Q: The target is a peptidyl-prolyl cis-trans isomerase: MSSVVKMGDTVKLHYKAKAADLIIFDSSSQMDPLVFTVGDGQILPAFENALIGMKAGDKKIINLQSEEAFGPYIEELITTVDKSELPPSLEIEKEQQLQIQQPDGQILLVKVVDITDKDITFDANHPLAGKDIEFDIHLLAIV

The starting antibody Fv, numbered sequentially along each chain, is: VH: QVQLQQSGPGLVKPSGTLSLTCAVSGASITSGYLWSWVRQSPGRGLEWIGGIFSRGATLYSPSLKSRVTMSVDQPKNQFSLHLTSVTAADTAVYYCARVKYYTTYWGQGTLVTVSS VL: DIQLTQSPSSLSVSVGDRVTITCRASQAVQFFTAWYQQKPGKAPKLLLYAISFLDSGVPSRFSGSGSGTDFTLTISSLQPEDFATYYCQHGYYRWFFGGGTKVEIK

Predicted complex (target, then binder):
């Protein structure tokens, strides 16, 4: 008789995490499954909750919304500057990551998202801002 | 901008109760974060104590669970730590933090010394 | 419980050196791991989360990698402001910390 995952069970599993088309993590490539006790606070809650009721051998795909992952995309973190305000020797390409020193001396990591004849548009959002994370879960055992 | 401001006494007698409060500004304590406490001593480094959600649910370190109580004061936008039956081993810098797997917001730290 | 073992416990290095700090978990962990920098008298400062993602304002000379149980923090060319103690951390709500690595001037 197969048992199902309950709160307090120790489970063994592999998972793959993706955001957009980018694979963030794939535990199966490392031959070491993830082992933890459901409800002990170690693991992302939405991931844990998705395991409840699964049987050994089951597979499940879940999505973590961006608000519970790396946060929403913030339009106010997009800034357009005149190219004349940049050093003339600076070579800039679309999708390039740059470090920009702010007036208070802090360094900000930004991505170049658009280049026109006169302007450059920078994006200071987290690279995964606004992205959901898909988890592809394979439960191996209830230990 | 989110800020965490700690308050509470820095000296506690053995067998007494350590009590600290963390005031939150720039965000509501009713958000979905775990409002957490971490301490640091020369002999043990950084040590997670536990945390509380605004609804009152708690997670405590197993090694401290028997001596730890936490509370949330939603009207004051504050949360608090109480650690009972303290000894010299509880002397540490205590930090509050707003947690969702990591934090960029820490309290300023409070050195609490347990001494006669 | 998960134990995080950092190595080395301390380093004596010069400005410009490449620094690598290792964090080993006693068992496989979820990719939600983080690195913190701490200077004396200050709260820890987040450097990296989710293994390799830089927090806002962290210089690109810091990088992270890892898999399963082994995670690294690398400083490609040490700067004077990088002399500090570095901690790895794992866990979504219940946190586990490494013992720290003190990076000192040679």
């Amino acid at each position: 008789m197969s048992s199902v995952v309950k709160m307090g069970d120790t489970v063994k599993l592999h998972y793959k995490a993706k955001a957009a088309d980018l694979i963030i993590f794939d535990s199966s490539s490392q031959m070491d499954p993830l082992v933890f006790t459901v409800g002990d606070g170690q693991i992302l809650p939405a991931f844990e909750n998705a395991l409840i009721g699964m049987k050994a051998g089951d597979k499940k795909i879940i999505n973590l919304q961006s608000e519970e992952a790396f946060g929403p995309y913030i339009e106010e973190l997009i800034t357009t500057v005149d190219k004349s305000e940049l050093p003339p020797s600076l070579e800039i390409e679309k999708e390039q990551q740059l470090q920009i020193q702010q007036p208070d001396g802090q360094i900000l990591l930004v991505k170049v998202v658009d280049i026109t004849d006169k302007d450059i548009t920078f994006d200071a959002n987290h690279p995964l801002a606004g992205k959901d994370i898909e988890f592809d879960i394979h439960l191996l055992a209830i230990v | 901008q989110v800020q965490l401001q700690q308050s509470g006494p820095g000296l506690v007698k053995p067998s007494g109760t350590l009590s600290l409060t963390c005031a939150v500004s720039g965000a509501s304590i009713t958000s979905g974060y775990l409002w957490s406490w971490v301490r640091q001593s020369p002999g043990r480094g950084l040590e997670w104590i536990g945390g509380i959600f605004s609804r009152g649910a708690t997670l405590y370190s197993p090694s401290l669970k028997s001596r730890v109580t936490m509370s949330v004061d939603q009207p004051k936008n504050q949360f608090s730590l109480h650690l009972t039956s303290v000894t010299a081993a509880d002397t540490a810098v205590y930090y509050c933090a707003r947690v969702k797997y990591y934090t960029t917001y820490w309290g300023q730290g409070t050195l609490v010394t347990v001494s006669s | 419980d998960i134990q995080l073992t950092q190595s080395p416990s301390s380093l004596s290095v010069s400005v410009g050196d490449r620094v690598t700090i290792t964090c080993r978990a006693s068992q496989a962990v979820q990719f939600f791991t983080a690195w913190y920098q701490q200077k004396p008298g200050k709260a820890p400062k987040l450097l990296l989360y989710a293994i390799s993602f830089l927090d806002s304002g962290v210089p690109s000379r810091f990088s992270g990698s890892g898999s399963g149980t082994d995670f690294t923090l690398t400083i490609s060319s040490l700067q004077p402001e990088d002399f500090a103690t570095y901690y790895c951390q794992h866990g979504y709500y219940r946190w586990f910390f490494g013992g720290g690595t003190k990076v000192e001037i040679k």

A: All structures and changes in binding discussed here come from prediction, not measurement.

Q: What happens in round one, with light-chain replacements L:Phe31Arg, L:Tyr49Asp, L:Leu54Asp and L:Ser56Gly?

A: The variant ranks far lower, so the starting design remains the parent, the best so far. There, L:Phe31 nestles against the target's Tyr15, Phe25 and Phe135, while L:Tyr49 hydrogen-bonds to target His126. Charges probably suit these aromatic surfaces poorly, but the variant has no reliable pose to inspect.

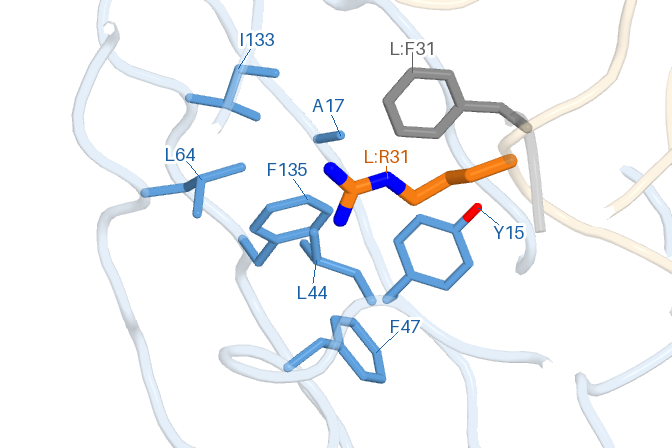
L:Phe31Arg is overlaid on the parent's pose, with the old side chain gray, the new one orange and target residues, including Tyr15 and Phe135, blue. Here and below, any dashes link polar atoms that lie close in one sampled model; some don't hold up in repeat predictions, and the text doesn't count them.

Q: What about heavy-chain H:Tyr102Phe with L:Asp55Gln?

A: The pair comes out far behind. Neither original residue touches the target consistently, and the new pose is uncertain, so contacts don't explain the drop.

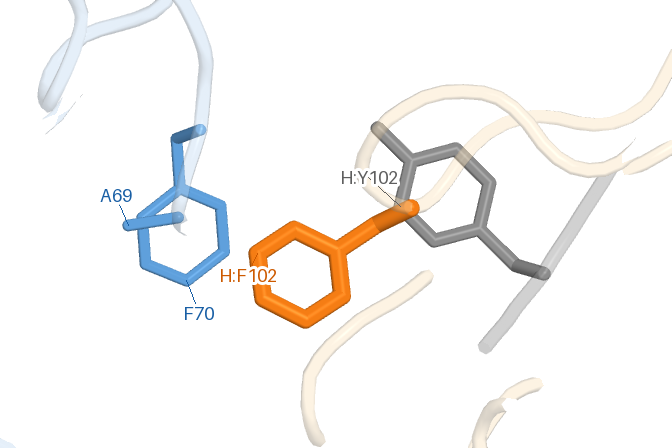
H:Tyr102Phe is overlaid on the parent's pose beside target Ala69 and Phe70.

Q: And H:Arg55Ser, L:Gln30Met, L:Ile51Gly and L:Tyr93Arg?

A: This set ranks higher and becomes the parent. In CDR-L1, L:Met30 keeps glutamine's contacts with target Tyr15 and Ile43 and adds Leu34, Phe47 and Phe135, a plausible fit for a flexible, nonpolar side chain. L:Gly51 gives up target Phe25, L:Arg93 preserves a backbone hydrogen bond to target Gly41, and position H:55 stays out of contact. Meanwhile, L:Phe31 shifts its backbone hydrogen bond from target Tyr15 to Asp26. No single replacement can take the credit.

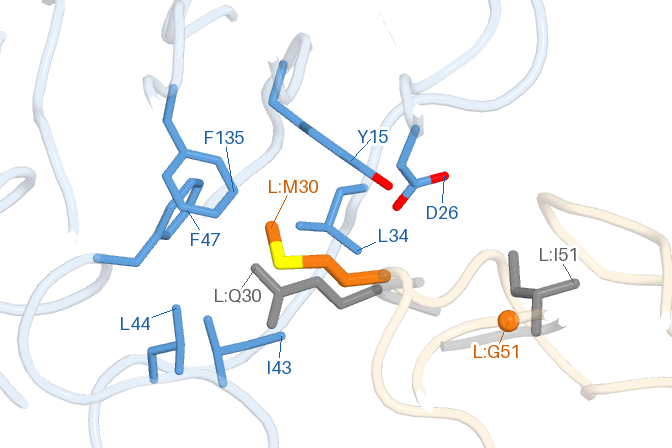
L:Gln30Met and L:Ile51Gly appear with target Tyr15, Leu34, Ile43, Phe47 and Phe135.

Q: How do L:Tyr49Glu and L:Gly91Gln fare?

A: They are predicted to be severely damaging, leaving no trustworthy pose. Glutamate removes the framework ring lying against target Phe70 and His126. Glutamine may also crowd the spot where L:Gly91 grazes target Gln42.

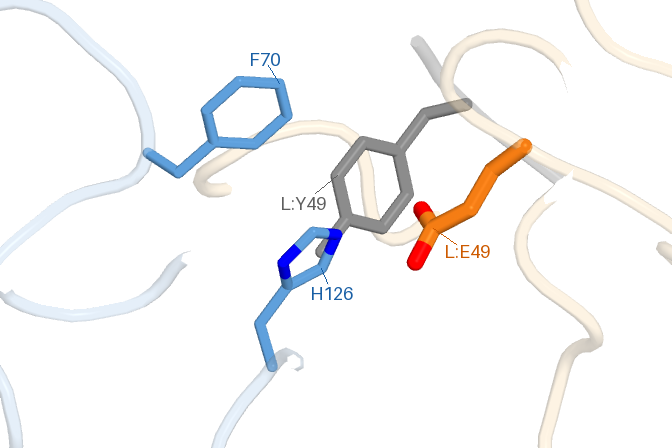
L:Tyr49Glu is shown with target Phe70 and His126.

Q: Round five combines L:Phe31Leu, L:Phe32Val, L:Leu54Met and L:Tyr92Arg. What follows?

A: It ranks far lower and cannot be placed with confidence. Three rings disappear together: L:Phe31 from target Phe25, Phe70 and Phe135, L:Phe32 from target Leu44, and L:Tyr92 from target Ile43, Leu44 and Pro45. Lost hydrophobic packing is a likely cause, though the L:Leu54 contact with target Leu109 may change too.

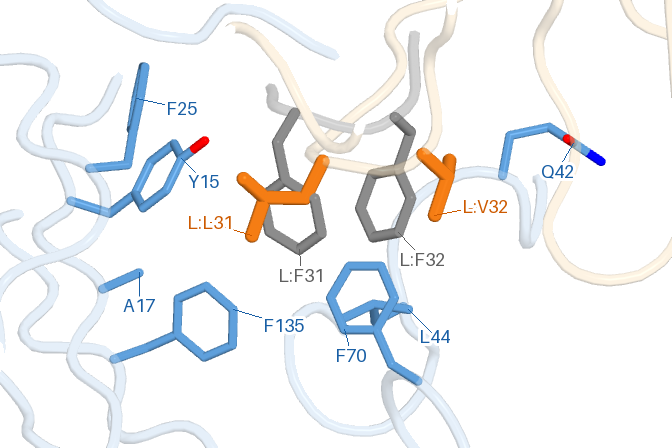
L:Phe31Leu and L:Phe32Val appear with target Phe25, Leu44, Phe70 and Phe135.

Q: What do L:Met30Gly and L:Arg93Tyr do?

A: They are predicted to be tolerated, ranking about level, and the parent stays. Glycine surrenders methionine's packing and only brushes target Tyr15 and Phe25, while L:Tyr93 keeps the backbone bond to target Gly41. A salt bridge gained between H:Lys100 and target Glu68 may compensate. Methionine therefore looks dispensable here.

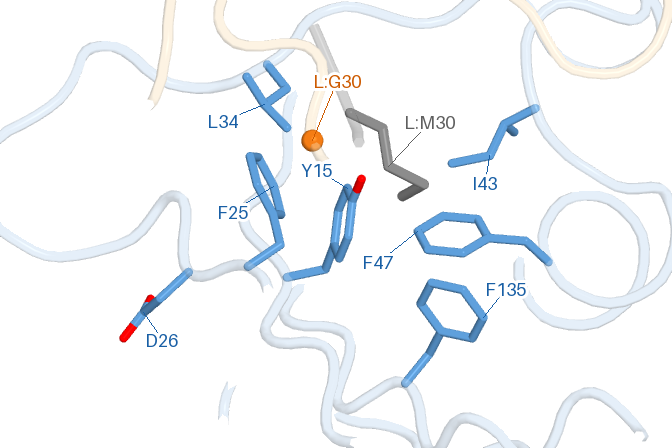
L:Met30Gly is shown among target Tyr15, Phe25, Leu34 and Phe47.

Q: What about H:Tyr102Ile, L:Phe32Tyr, L:Tyr49Leu and L:Phe53Val?

A: That variant falls far behind, without a dependable pose. In the parent, H:Tyr102, L:Tyr49 and L:Phe53 all touch target Phe70, and the latter two also meet His126. Smaller aliphatic groups may cover this patch less well. The effect of the new hydroxyl at L:32, near target Leu44, cannot be separated.

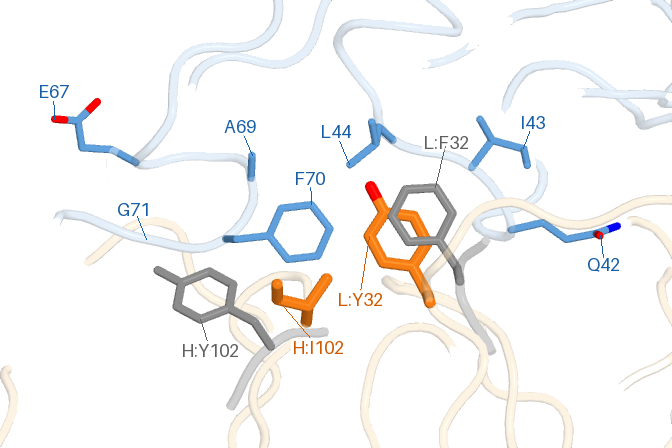
H:Tyr102Ile and L:Phe32Tyr are overlaid on the parent's pose near target Leu44, Ala69 and Phe70.

Q: And L:Ala28Asn with L:Phe31Met?

A: The prediction ranks them far lower and leaves the pose unresolved. L:Ala28 rests against target Asp32, and L:Phe31 sits among three target phenylalanines. Methionine is also nonpolar, so ring shape may matter, although the asparagine could be responsible instead.

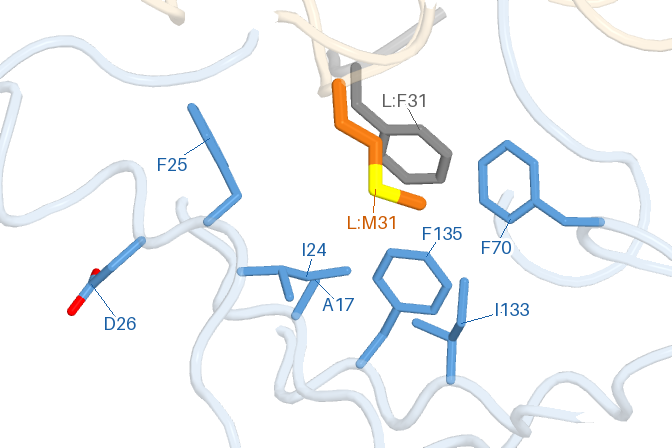
L:Phe31Met appears with target Phe25, Asp26, Phe70 and Phe135.

Q: Round nine brings H:Gly32Asn, H:Ser54Gly, H:Lys100Tyr and H:Tyr102Phe. How does it rank?

A: It comes out far ahead and is the new parent. In CDR-H3, H:Phe102 keeps target Phe70 and trades Ala69 and Gly71 for Leu44, a nonpolar setting that plausibly suits a ring without a hydroxyl. H:Tyr100 only skims target Pro72, losing lysine's hydrogen bond to the target Glu67 backbone, but H:Tyr101 now makes one. Positions H:32 and H:54 have no lasting contacts. Since H:Tyr102Phe also features in round two's large drop, the accompanying residues appear to matter.

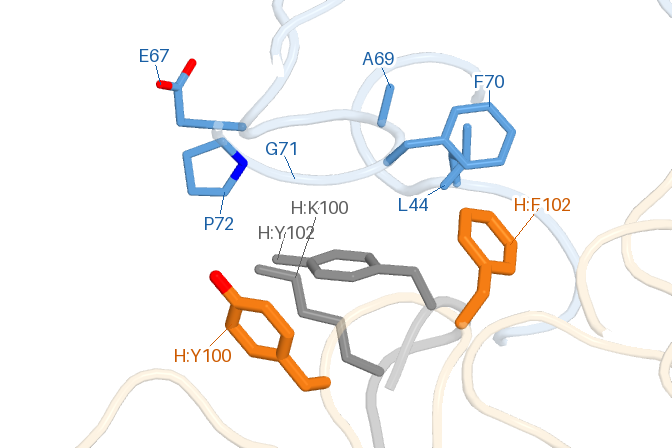
H:Tyr102Phe and H:Lys100Tyr are shown with target Leu44, Glu67, Phe70 and Pro72.

Q: What comes of H:Phe102His and L:Val29Ile?

A: Together they are predicted to be very damaging, and no clear pose emerges. Polar histidine may be a poor partner for target Leu44 and Phe70. Isoleucine also adds bulk where L:Val29 lightly touches target Tyr15, Leu34 and Gln42.

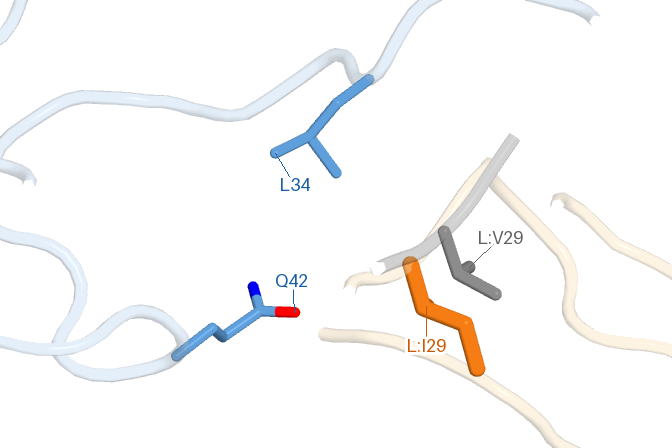
L:Val29Ile appears beside target Leu34 and Gln42.

Q: And H:Ser31Gly with L:Phe32Val?

A: This pair ranks higher, and both carry forward. L:Val32 loses the ring's packing against target Ile43 and Leu44 and just grazes Gln42. L:His90 also loses packing against that glutamine, and H:31 has no stable contact either way. The contacts don't account for the gain.

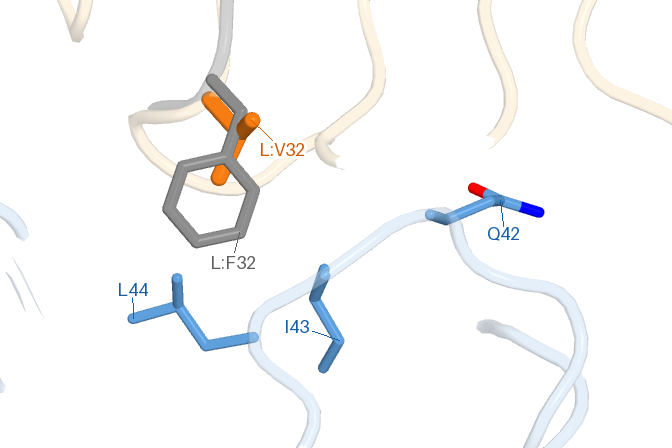
L:Phe32Val is shown with target Gln42, Ile43 and Leu44.

Q: How about H:Phe102Leu, L:Tyr49His, L:Phe53Tyr and L:Arg93Lys?

A: They come out far behind. In CDR-L2, L:Tyr53 loses phenylalanine's contacts with target His126, Pro127 and Leu128. L:His49 still touches target His126 but lacks the hydrogen bond. H:Leu102 exchanges target Leu44 for His126, and L:Lys93 leaves target Pro45. A new hydrogen bond from L:Tyr92 to the target Ala69 backbone apparently cannot offset these losses.

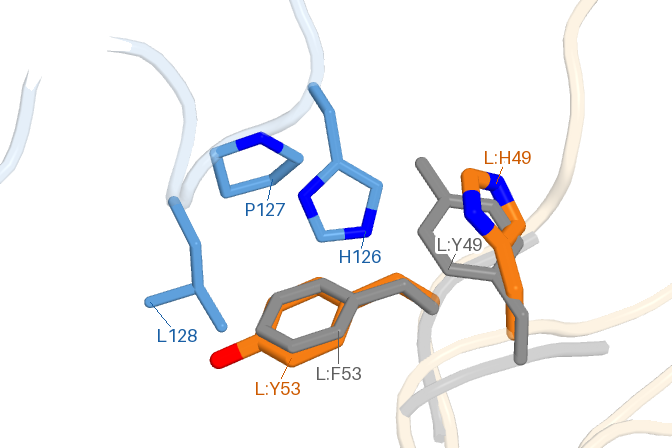
L:Phe53Tyr and L:Tyr49His appear with target His126, Pro127 and Leu128.

Q: What happens with H:Leu34Phe, H:Phe53Leu, L:Val32Ser and L:Arg93Tyr?

A: The ranking is about unchanged, so the parent is kept. Neither heavy-chain position engages the target, and L:Ser32 brushes target Gln42 as valine does. L:Tyr93 retains the contact with target Pro45 and the bond to Gly41, which uses backbone atoms and so plausibly accepts different side chains.

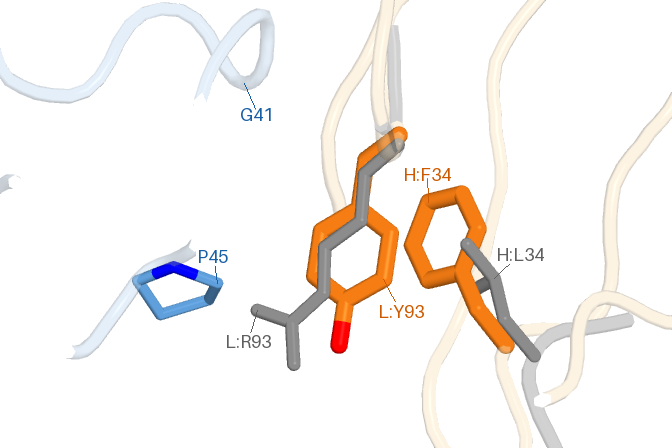
L:Arg93Tyr and H:Leu34Phe are shown with target Gly41 and Pro45.

Q: And H:Tyr101Phe, L:Tyr49Asn, L:Tyr92Leu and L:Arg93Thr?

A: This combination ranks far lower, with its placement uncertain. It alters three interface tyrosines: H:Tyr101 along target Glu67 and Ala69 to Pro72, L:Tyr49 at target His126, and L:Tyr92 over target Ile43 to Pro45. Lost packing or hydrogen bonding could explain it, and the shorter L:Thr93 may contribute.

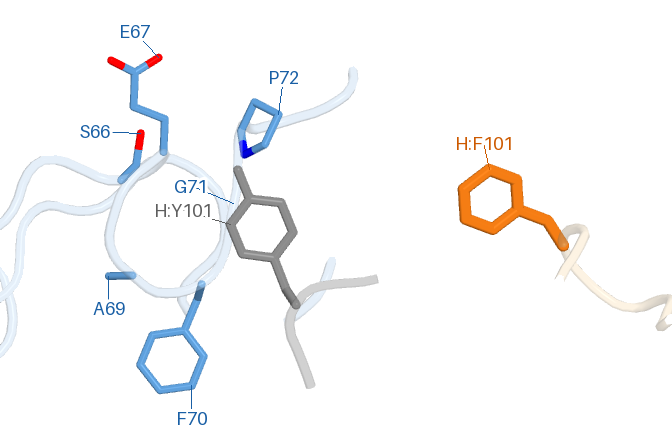
H:Tyr101Phe is overlaid on the parent's pose beside target Glu67, Phe70 and Pro72.

Q: What of H:Tyr100Met, L:Phe31Tyr, L:Tyr49Ser and L:Phe53Ile?

A: The set is predicted to be strongly damaging and yields no reliable pose. A hydroxyl at L:31 may fit badly among the target's phenylalanines, while L:49 and L:53 both lose rings that meet target His126. H:Tyr100 has little contact to lose.

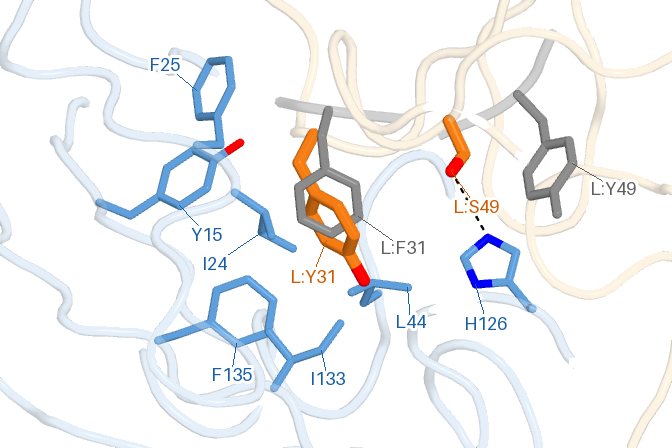
L:Phe31Tyr and L:Tyr49Ser appear with target Phe25, His126 and Phe135.

Q: Which design ranks highest overall?

A: The round-eleven design, which also carries the replacements from rounds three and nine, comes out far ahead of the start in the prediction: VH: QVQLQQSGPGLVKPSGTLSLTCAVSGASITGNYLWSWVRQSPGRGLEWIGGIFGSGATLYSPSLKSRVTMSVDQPKNQFSLHLTSVTAADTAVYYCARVYYFTTYWGQGTLVTVSS VL: DIQLTQSPSSLSVSVGDRVTITCRASQAVMFVTAWYQQKPGKAPKLLLYAGSFLDSGVPSRFSGSGSGTDFTLTISSLQPEDFATYYCQHGYRRWFFGGGTKVEIK

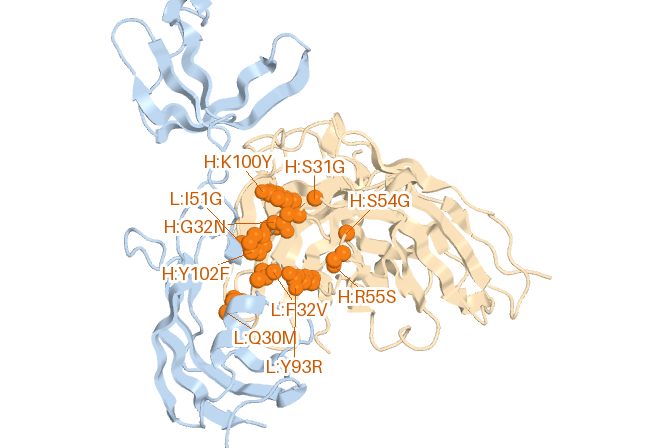
The whole final complex shows the target in pale blue, the binder in pale orange and side chains differing from the start as orange spheres.

Q: What does this target want from a binder?

A: The predictions favor aromatic packing in several places. L:Phe31 meets target Phe25, Phe70 and Phe135, while L:Tyr49 and L:Phe53 cover the target's His126 loop. H:Tyr101 hydrogen-bonds to the target Glu67 backbone, and H:Phe102 spans target Leu44 and Phe70. In CDR-L3, L:Tyr92 lies over target Ile43 to Pro45, and the backbone of L:92 to L:94 pairs with target Gly41 and Gln42.

There is latitude elsewhere: L:30 accepts methionine or glycine, L:32 valine or serine, and L:93 arginine or tyrosine. The predictions argue against replacing L:Phe31, L:Tyr49, L:Phe53 or L:Tyr92, or putting histidine or an aliphatic residue at H:102. Every such variant ranks far lower, though each carries other replacements, so individual blame remains an inference.